# Varying a nanobody against a Cupriavidus recombinase

The target was a recombinase from Cupriavidus, possibly a single domain of the full protein.

Target sequence: MPATHHPRATHNLAFYLSVIRLLIDGVRAGLTHAKLATLLNSSQLPSPSGSSWTSTSVKLALHKCKHPDERPSKIYQAICRLVFVGMLSREDGQVLTTRKGFGDIL

The binder was a 118-residue nanobody (VHH), numbered here sequentially along its chain.

Starting sequence: QVQLQESGGGLVQPGGSLRLSCIASGRTSILSAVGWFRQVPGKERTFVSGIDLEDDTTYYVNSVKGRFTISRDRAKNTVYLQMNSLKPEDTAVYYCAALNANTGKVYWGQGTQVTVSS

Co-folded model of the target and the binder:
């Protein structure tokens, strides 16, 4: 089993938008976590840490978006930033996240 | 935790210019981005322009590109929106907003009216 670990790359919002768009589309289409991982990897979009996606890492990433804590994931933070700057609709951001009350970006 | 205070709104003729200012105070170190939104009566607030505080990347809605410029002065904790070539459709209440991406919380200013009319 080859261990593929991409170097930790500088990730701008364009990278995050590409990953987030595929996650949203896959969730809407009802893809399994394994199929989502295959889709992300075949699209040459590594995880934010630079690693290839696995079923487990997709599951964890989606869980972290639904359940942010005081140190939320980079993907959750990017969803918030993308919605704030108008690059992602609030409705699309809410596919991956838990709704918040009035005044919150999501 | 964070307070935003806007200034610079007013009445101008079509083709005129205004410069909006937004002064941030309090725990400003938690902020990830600052931007301007605008609201016309009966409609929801819509994004106008924003700036990422980490790398100063700027964002604009298509209808204002080339006419509006967002900038900031780090020393004064102030974000500016220079609005040139103003059109009647730019008439709205303009709100400064700031995002804490760690929580998804948005802080809002009080709003300042911009009216573009002959």
């Amino acid at each position: 089993m080859p261990a593929t670990h991409h170097p930790r790359a500088t990730h701008n919002l364009a990278f995050y938008l590409s990953v987030i768009r595929l996650l949203i589309d896959g969730v809407r289409a009802g893809l399994t976590h394994a199929k989502l991982a295959t889709l992300l990897n075949s699209s040459q979009l590594p995880s934010p840490s630079g690693s290839s996606w696995t079923s487990t890492s997709v599951k964890l990433a989606l869980h972290k978006c639904k359940h942010p804590d005081e140190r939320p994931s980079k993907i959750y933070q990017a969803i918030c930033r993308l919605v704030f700057v108008g690059m992602l609709s609030r409705e699309d951001g809410q596919v991956l996240t838990t709704r918040k009350g009035f005044g919150d970006i999501l | 935790q964070v307070q935003l205070q806007e200034s610079g709104g007013g009445l101008v003729q079509p083709g005129g210019s205004l410069r909006l200012s937004c002064i941030a105070s309090g725990r400003t170190s938690i902020l990830s981005a600052v931007g301007w939104f605008r609201q016309v009566p009966g409609k929801e607030r819509t994004f106008v322009s924003g700036i990422d505080l980490e790398d100063d990347t700027t964002y604009y809605v298509n209808s204002v590109k080339g006419r509006f410029t967002i900038s900031r002065d780090r020393a004064k904790n102030t974000v500016y929106l220079q609005m040139n070539s103003l059109k009647p459709e730019d008439t709205a209440v303009y709100y400064c907003a700031a995002l804490n991406a760690n929580t998804g919380k948005v802080y809002w200013g009080q709003g300042t009216q911009v009216t573009v009319s002959s």

The site comprised target residues Leu13, Tyr76, Gln77, Cys80, Arg81, Phe84 and Val85 in helices, and Pro68, Met87, Asp104 and Ile105 in loops. All structures and outcomes here were computed, and none was measured. Each variant was made from, and compared with, the best design so far, called the template.

## T103Q

For T103Q, in CDR3, predicted binding was steady. The binder's Thr103 had no consistent target contact, and glutamine only grazed target Gly103, so the longer polar side chain apparently found little to do. Binder Phe47 lost contact with target Phe84 at no evident cost. The template kept threonine.

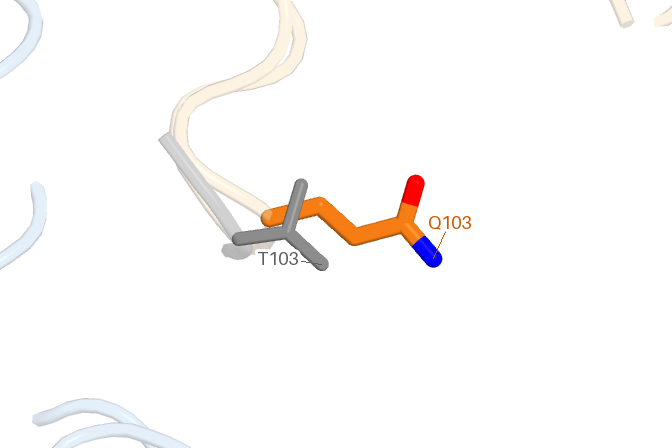
Close-up of T103Q, with the old side chain gray and the new one orange; target residues, blue in these close-ups, are too distant to be drawn here. Each close-up shows one of several predicted models, with close polar atoms joined by dashes; only those that persist from model to model count as bonds in the text.

## L99I

In the model, L99I appeared to compromise binding. Leu99 of CDR3 lay against target Cys80, Arg81, Phe84 and Ile105. Isoleucine lost the Arg81 contact, and binder Phe47 again left target Phe84. The isomers are similarly hydrophobic, but isoleucine branches nearer the backbone, suggesting that shape mattered here. Leucine stayed.

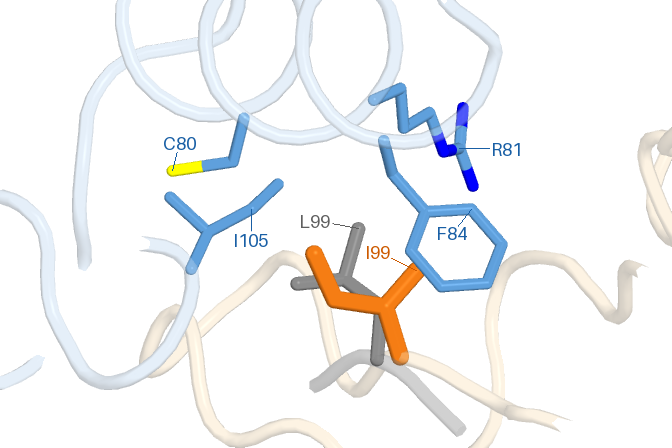
L99I with target Cys80, Arg81, Phe84 and Ile105.

## Y59D

The Y59D variant was predicted to be a much weaker binder than the template. Tyr59 of CDR2 covered target Leu13 and Val85, whereas aspartate reached only Met87. The backbone hydrogen bond from binder Gly104 to target Ile105 also disappeared, as did the Phe47 contact with target Phe84. A short, charged side chain probably suited this hydrophobic patch poorly, and it was rejected.

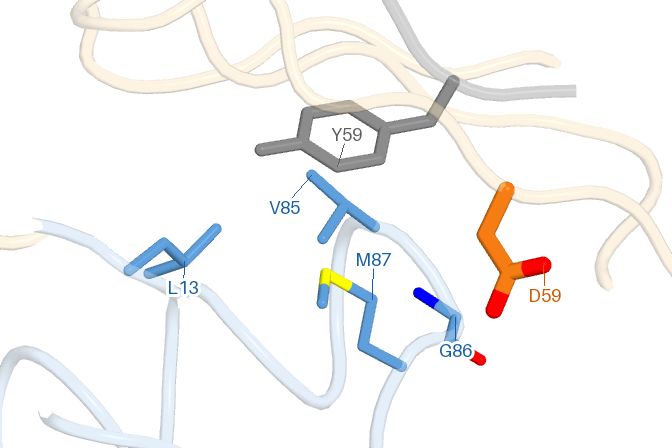
Y59D with target Leu13, Val85, Gly86 and Met87.

## L99W

With L99W, computed binding fell sharply. The variant could not be placed reliably on the target, so its contacts were unknown. Tryptophan's double ring may have been too bulky for the space leucine filled between target Cys80, Arg81, Phe84 and Ile105. Leucine was retained.

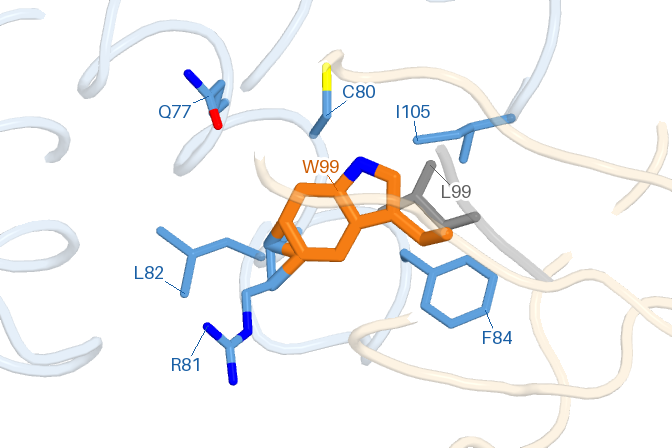
L99W with target Gln77, Cys80, Arg81, Leu82, Phe84 and Ile105.

## T103V

T103V appeared to boost predicted binding. Valine keeps threonine's branched shape but has a methyl in place of the hydroxyl. Where threonine had no lasting contact, valine brushed target Tyr76. A compact nonpolar group may have suited the neighborhood of that ring, though so light a touch hardly explained the gain. This variant became the template.

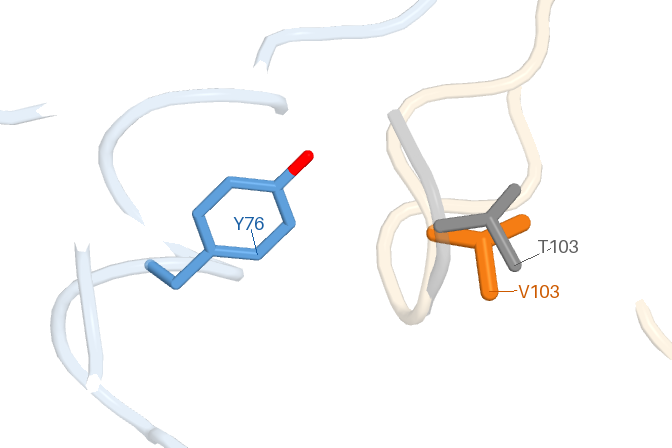
T103V with target Tyr76.

## A101T

The A101T variant was modelled as a far weaker binder than the new template. Ala101 of CDR3 rested on target Gln77, and threonine extended to Cys80 and Arg81 as well. Binder Val106 gained a contact with target Asp104, but Leu99 lost target Cys80 and binder Asn102 lost its hydrogen bond to target Gln77. The branched side chain probably crowded the loop, gaining contacts at its neighbors' expense. Alanine stayed.

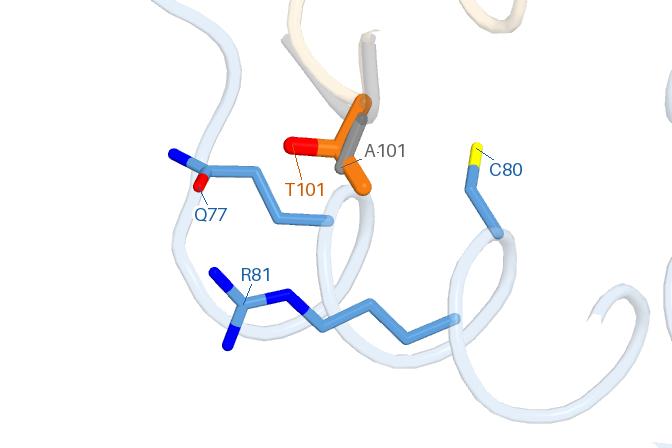
A101T with target Gln77, Cys80 and Arg81.

## V106I

For V106I, expected binding held level. Val106 of CDR3 touched target Phe84 and Ile105, while isoleucine touched Asp104 and Ile105, and binder Leu99 lost its own Ile105 contact. The extra carbon seemed to redistribute the packing without improving it, and the template was unchanged.

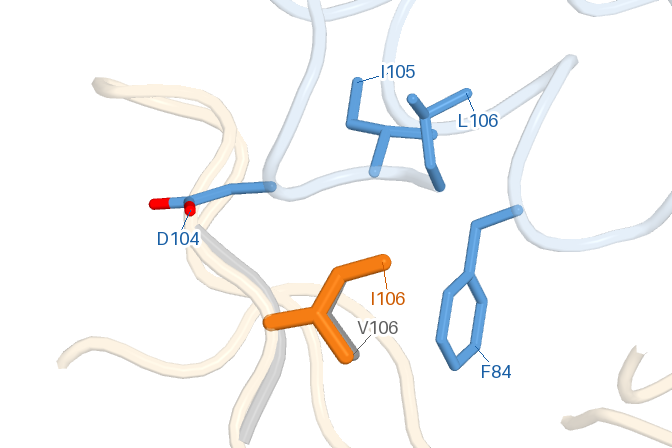
V106I with target Phe84, Asp104, Ile105 and Leu106.

## V103M

According to the calculations, V103M appeared to weaken binding. Methionine exchanged valine's light touch on target Tyr76 for packing against target Phe102. Binder Ser32 gained a contact with target Arg81, while Leu99 lost target Ile105. Hydrophobicity alone was apparently not enough, and valine's compact shape may have fitted the loop better. Valine remained.

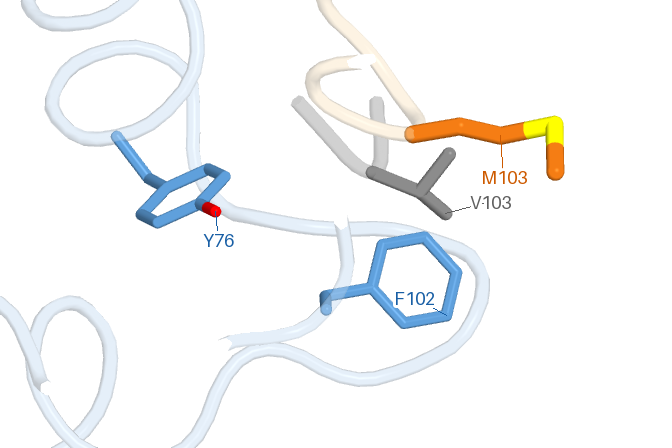
V103M with target Tyr76 and Phe102.

## A101S

The A101S variant was a weaker predicted binder than the template. Serine kept alanine's contact with target Gln77 and added Arg81, while binder Phe47 lost target Phe84. Its hydroxyl had no hydrogen bond to the target, which may have made a polar group costly in this close space. Alanine was kept.

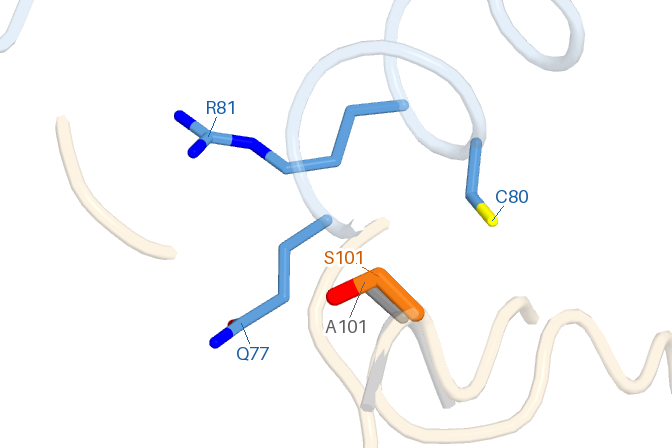
A101S with target Gln77, Cys80 and Arg81.

## L99F

For L99F, modelled binding was much lower. As with tryptophan, no dependable binding arrangement emerged. Together with the isoleucine result, this suggested that the space beside target Cys80 and Phe84 suited leucine's particular shape and could not take a rigid aromatic ring. Leucine again stayed.

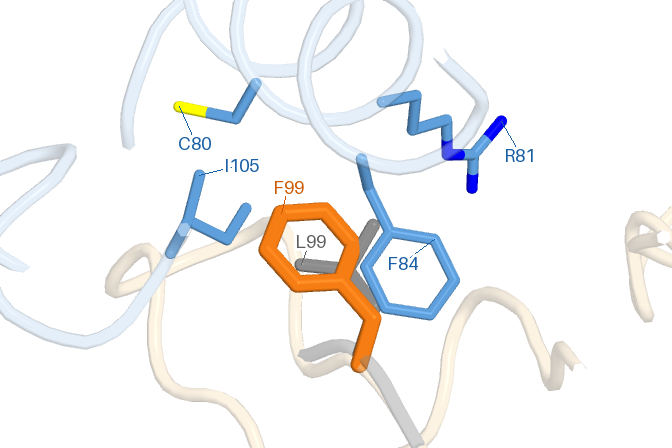
L99F with target Cys80, Arg81, Phe84 and Ile105.

## A33M

In the predictions, A33M appeared to strengthen binding. Ala33 of CDR1 reached only target Phe84, whereas methionine also lay against Arg81 and Val85. Its long, flexible, nonpolar side chain probably filled room that alanine had left empty along the helix. Arginine can contribute to such packing because the stem beneath its charged tip is hydrocarbon. This variant became the template, carrying both T103V and A33M.

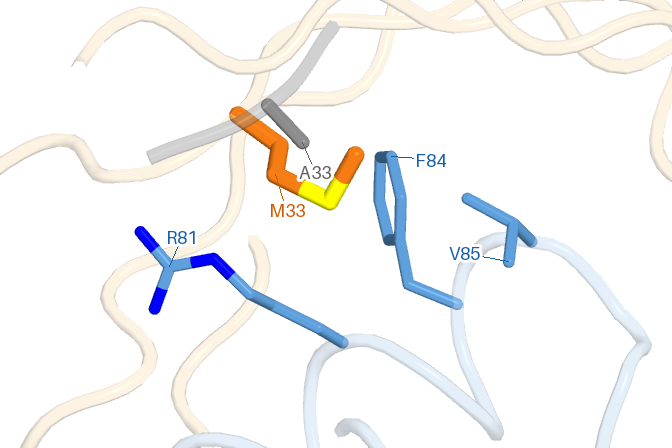
A33M with target Arg81, Phe84 and Val85.

## V106I on the Met33 template

This V106I variant was about equal to the template in predicted binding. Valine now touched target Phe84, Asp104 and Ile105. Isoleucine gave up Ile105 but gained a hydrogen bond to Asp104 involving the backbone, and binder Gly104 also bonded to that residue's backbone. The gains and losses apparently balanced, and valine was kept.

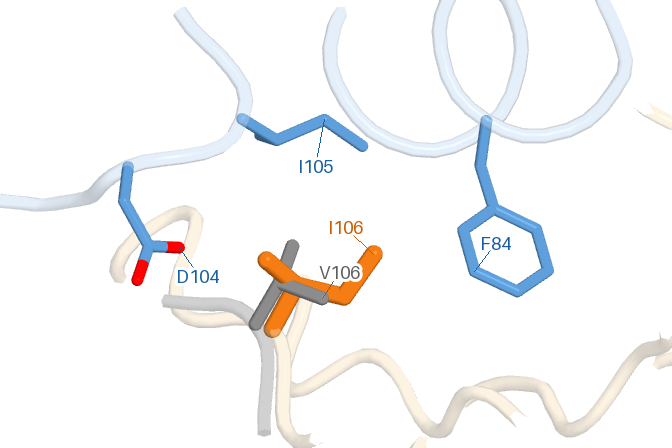
V106I with target Phe84, Asp104 and Ile105.

## D52Y

With D52Y, computed binding was essentially unchanged. Asp52 of CDR2 formed a salt bridge with target Arg81. Tyrosine instead hydrogen-bonded to the arginine and lay against it, while binder Ala101 lost its Arg81 contact. The ring and hydroxyl may have compensated for the missing charge. Aspartate stayed.

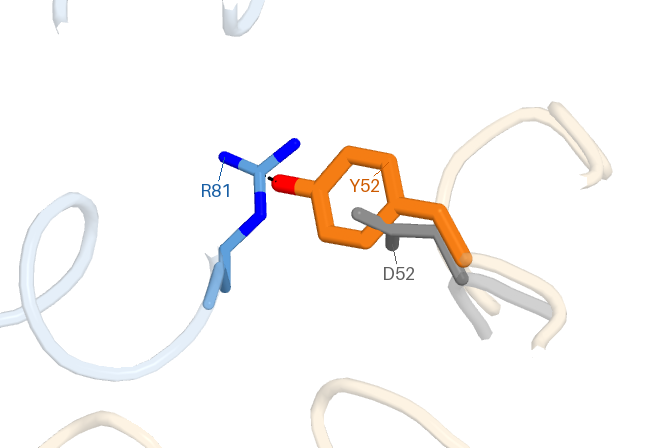
D52Y with target Arg81.

## Y59Q

In the model, Y59Q appeared to be neutral for binding. Tyrosine here touched target Leu13, Val85 and Met87. Glutamine lost only Met87, and binder Gly104 gained a backbone hydrogen bond with target Asp104. Set beside Y59D, this suggested that a ring was dispensable if the side chain was uncharged and long enough to reach Leu13 and Val85. The template kept tyrosine.

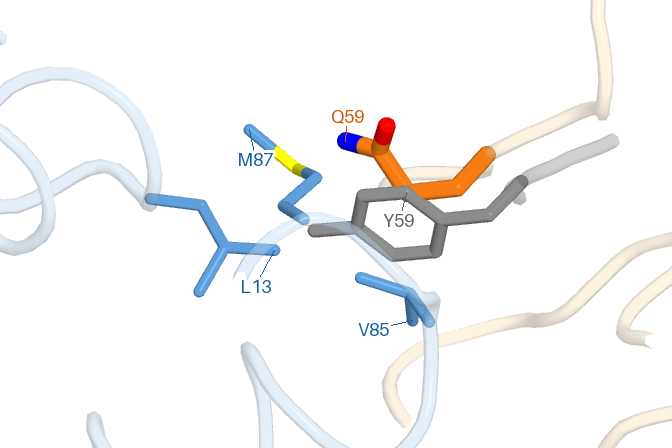
Y59Q with target Leu13, Val85 and Met87.

## S32A

The S32A variant was expected to bind much like the template. At this CDR1 position, serine and alanine both only skimmed target Arg81, although binder Ala101 lost its contact with that arginine. The hydroxyl seemed to contribute little, and the substitution was not carried forward.

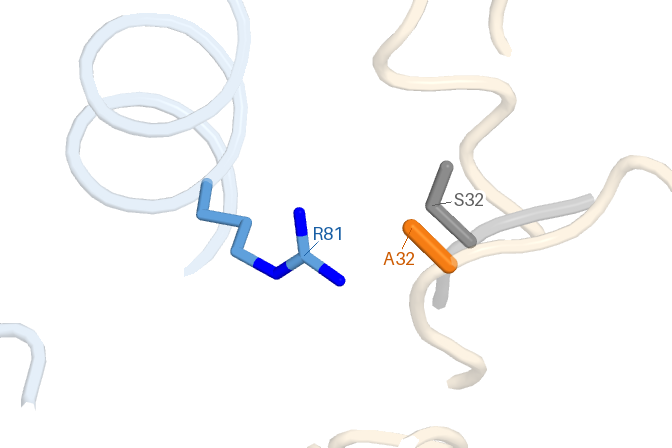
S32A with target Arg81.

## E54R

For E54R, predicted binding stayed about the same. Glu54 of CDR2 formed a salt bridge with target Arg81, and the new arginine lay against that residue, bringing positive charges together. The contacts did not explain why this was tolerated, though arginines can stack and binder Asp52 was still available to offset the charge. Glutamate was retained.

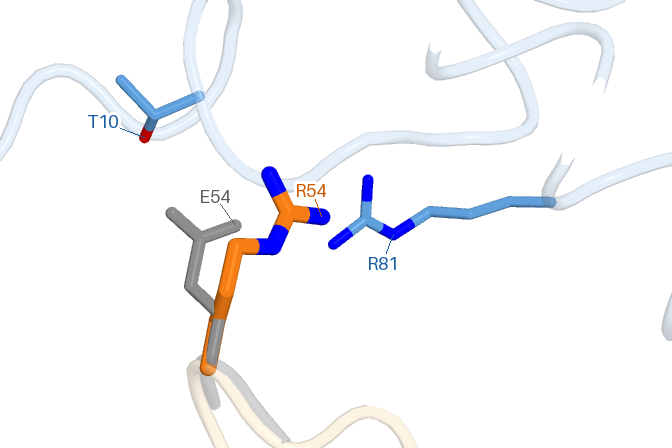
E54R with target Thr10 and Arg81.

## A101S on the Met33 template

On this template, A101S appeared to leave computed binding unaffected. Alanine touched target Gln77 and Arg81; serine kept the Gln77 contact and this time hydrogen-bonded to Arg81. Having a partner may have offset the hydroxyl's earlier cost, a reminder that a substitution's effect can depend on its surroundings. Alanine stayed.

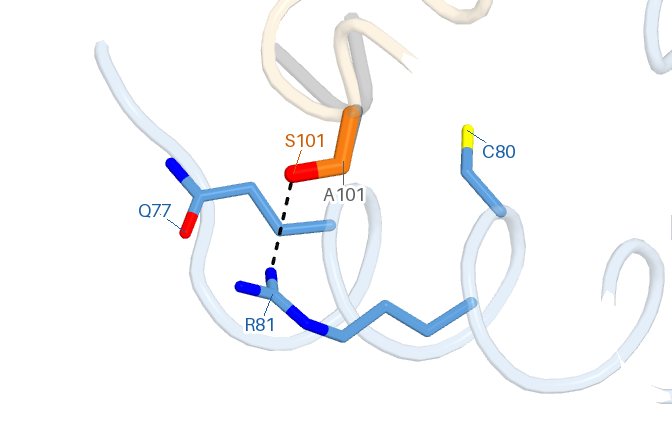
A101S with target Gln77, Cys80 and Arg81.

## G35W

The G35W variant was predicted to be a far weaker binder than the template. Gly35 of CDR1 made only glancing contact with target Phe84, and with tryptophan no trustworthy complex was obtained. Glycine's lack of a side chain probably left room for the Phe84 ring, which tryptophan would have obstructed. Glycine remained.

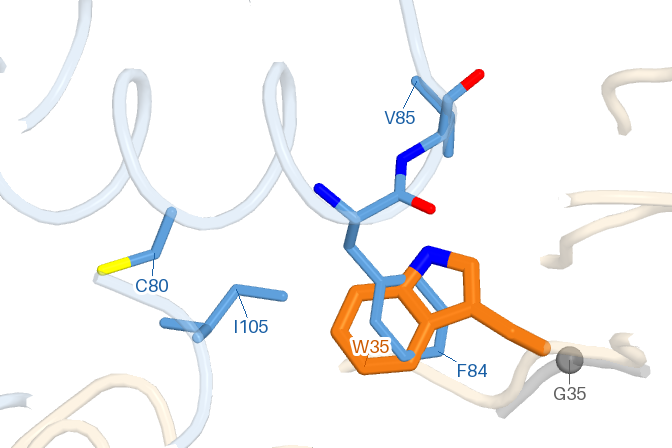
G35W laid onto the template's pose, with target Cys80, Phe84, Val85 and Ile105.

## The resulting design

The best design carried T103V and A33M. It had a confidently modelled interface and was predicted to bind far better than the starting nanobody.

Final sequence: QVQLQESGGGLVQPGGSLRLSCIASGRTSILSMVGWFRQVPGKERTFVSGIDLEDDTTYYVNSVKGRFTISRDRAKNTVYLQMNSLKPEDTAVYYCAALNANVGKVYWGQGTQVTVSS

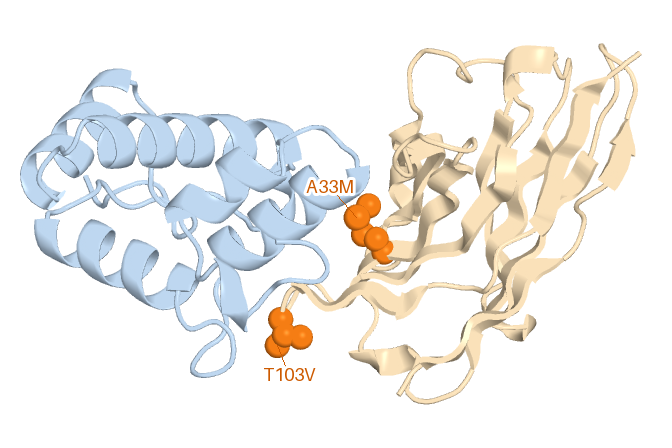
The whole final complex, with the target pale blue, the binder pale orange and the side chains that differ from the start as orange spheres.

## What the predictions favor for this target

The predictions favored a close-fitting nonpolar cradle around target Phe84, formed by binder Met33, Phe37, Ala97, Leu99 and Val106, with Phe47 on neighboring target Val85. Methionine's reach helped at binder position 33, leucine was preferred at 99, and valine or isoleucine served at 106. Position 59 suited an uncharged side chain long enough to cover target Leu13 and Val85.

Along CDR3, compact residues fared best: alanine at 101, where serine was tolerated only in the Met33 background, and valine at 103. The final loop also made polar links, from Asn102 to target Gln77, from Val103 and Gly104 to target Tyr76, from Gly104 to target Ile105, and from Lys105 to target Asp104. Binder Asp52 and Glu54 paired with target Arg81, but either could be replaced singly with little predicted change.

The substitutions to avoid, by these predictions, were aromatic rings at 99, tryptophan at 35, aspartate at 59 and threonine at 101, with smaller penalties for isoleucine at 99 and methionine at 103. Added bulk seemed to pay only where there was room for it.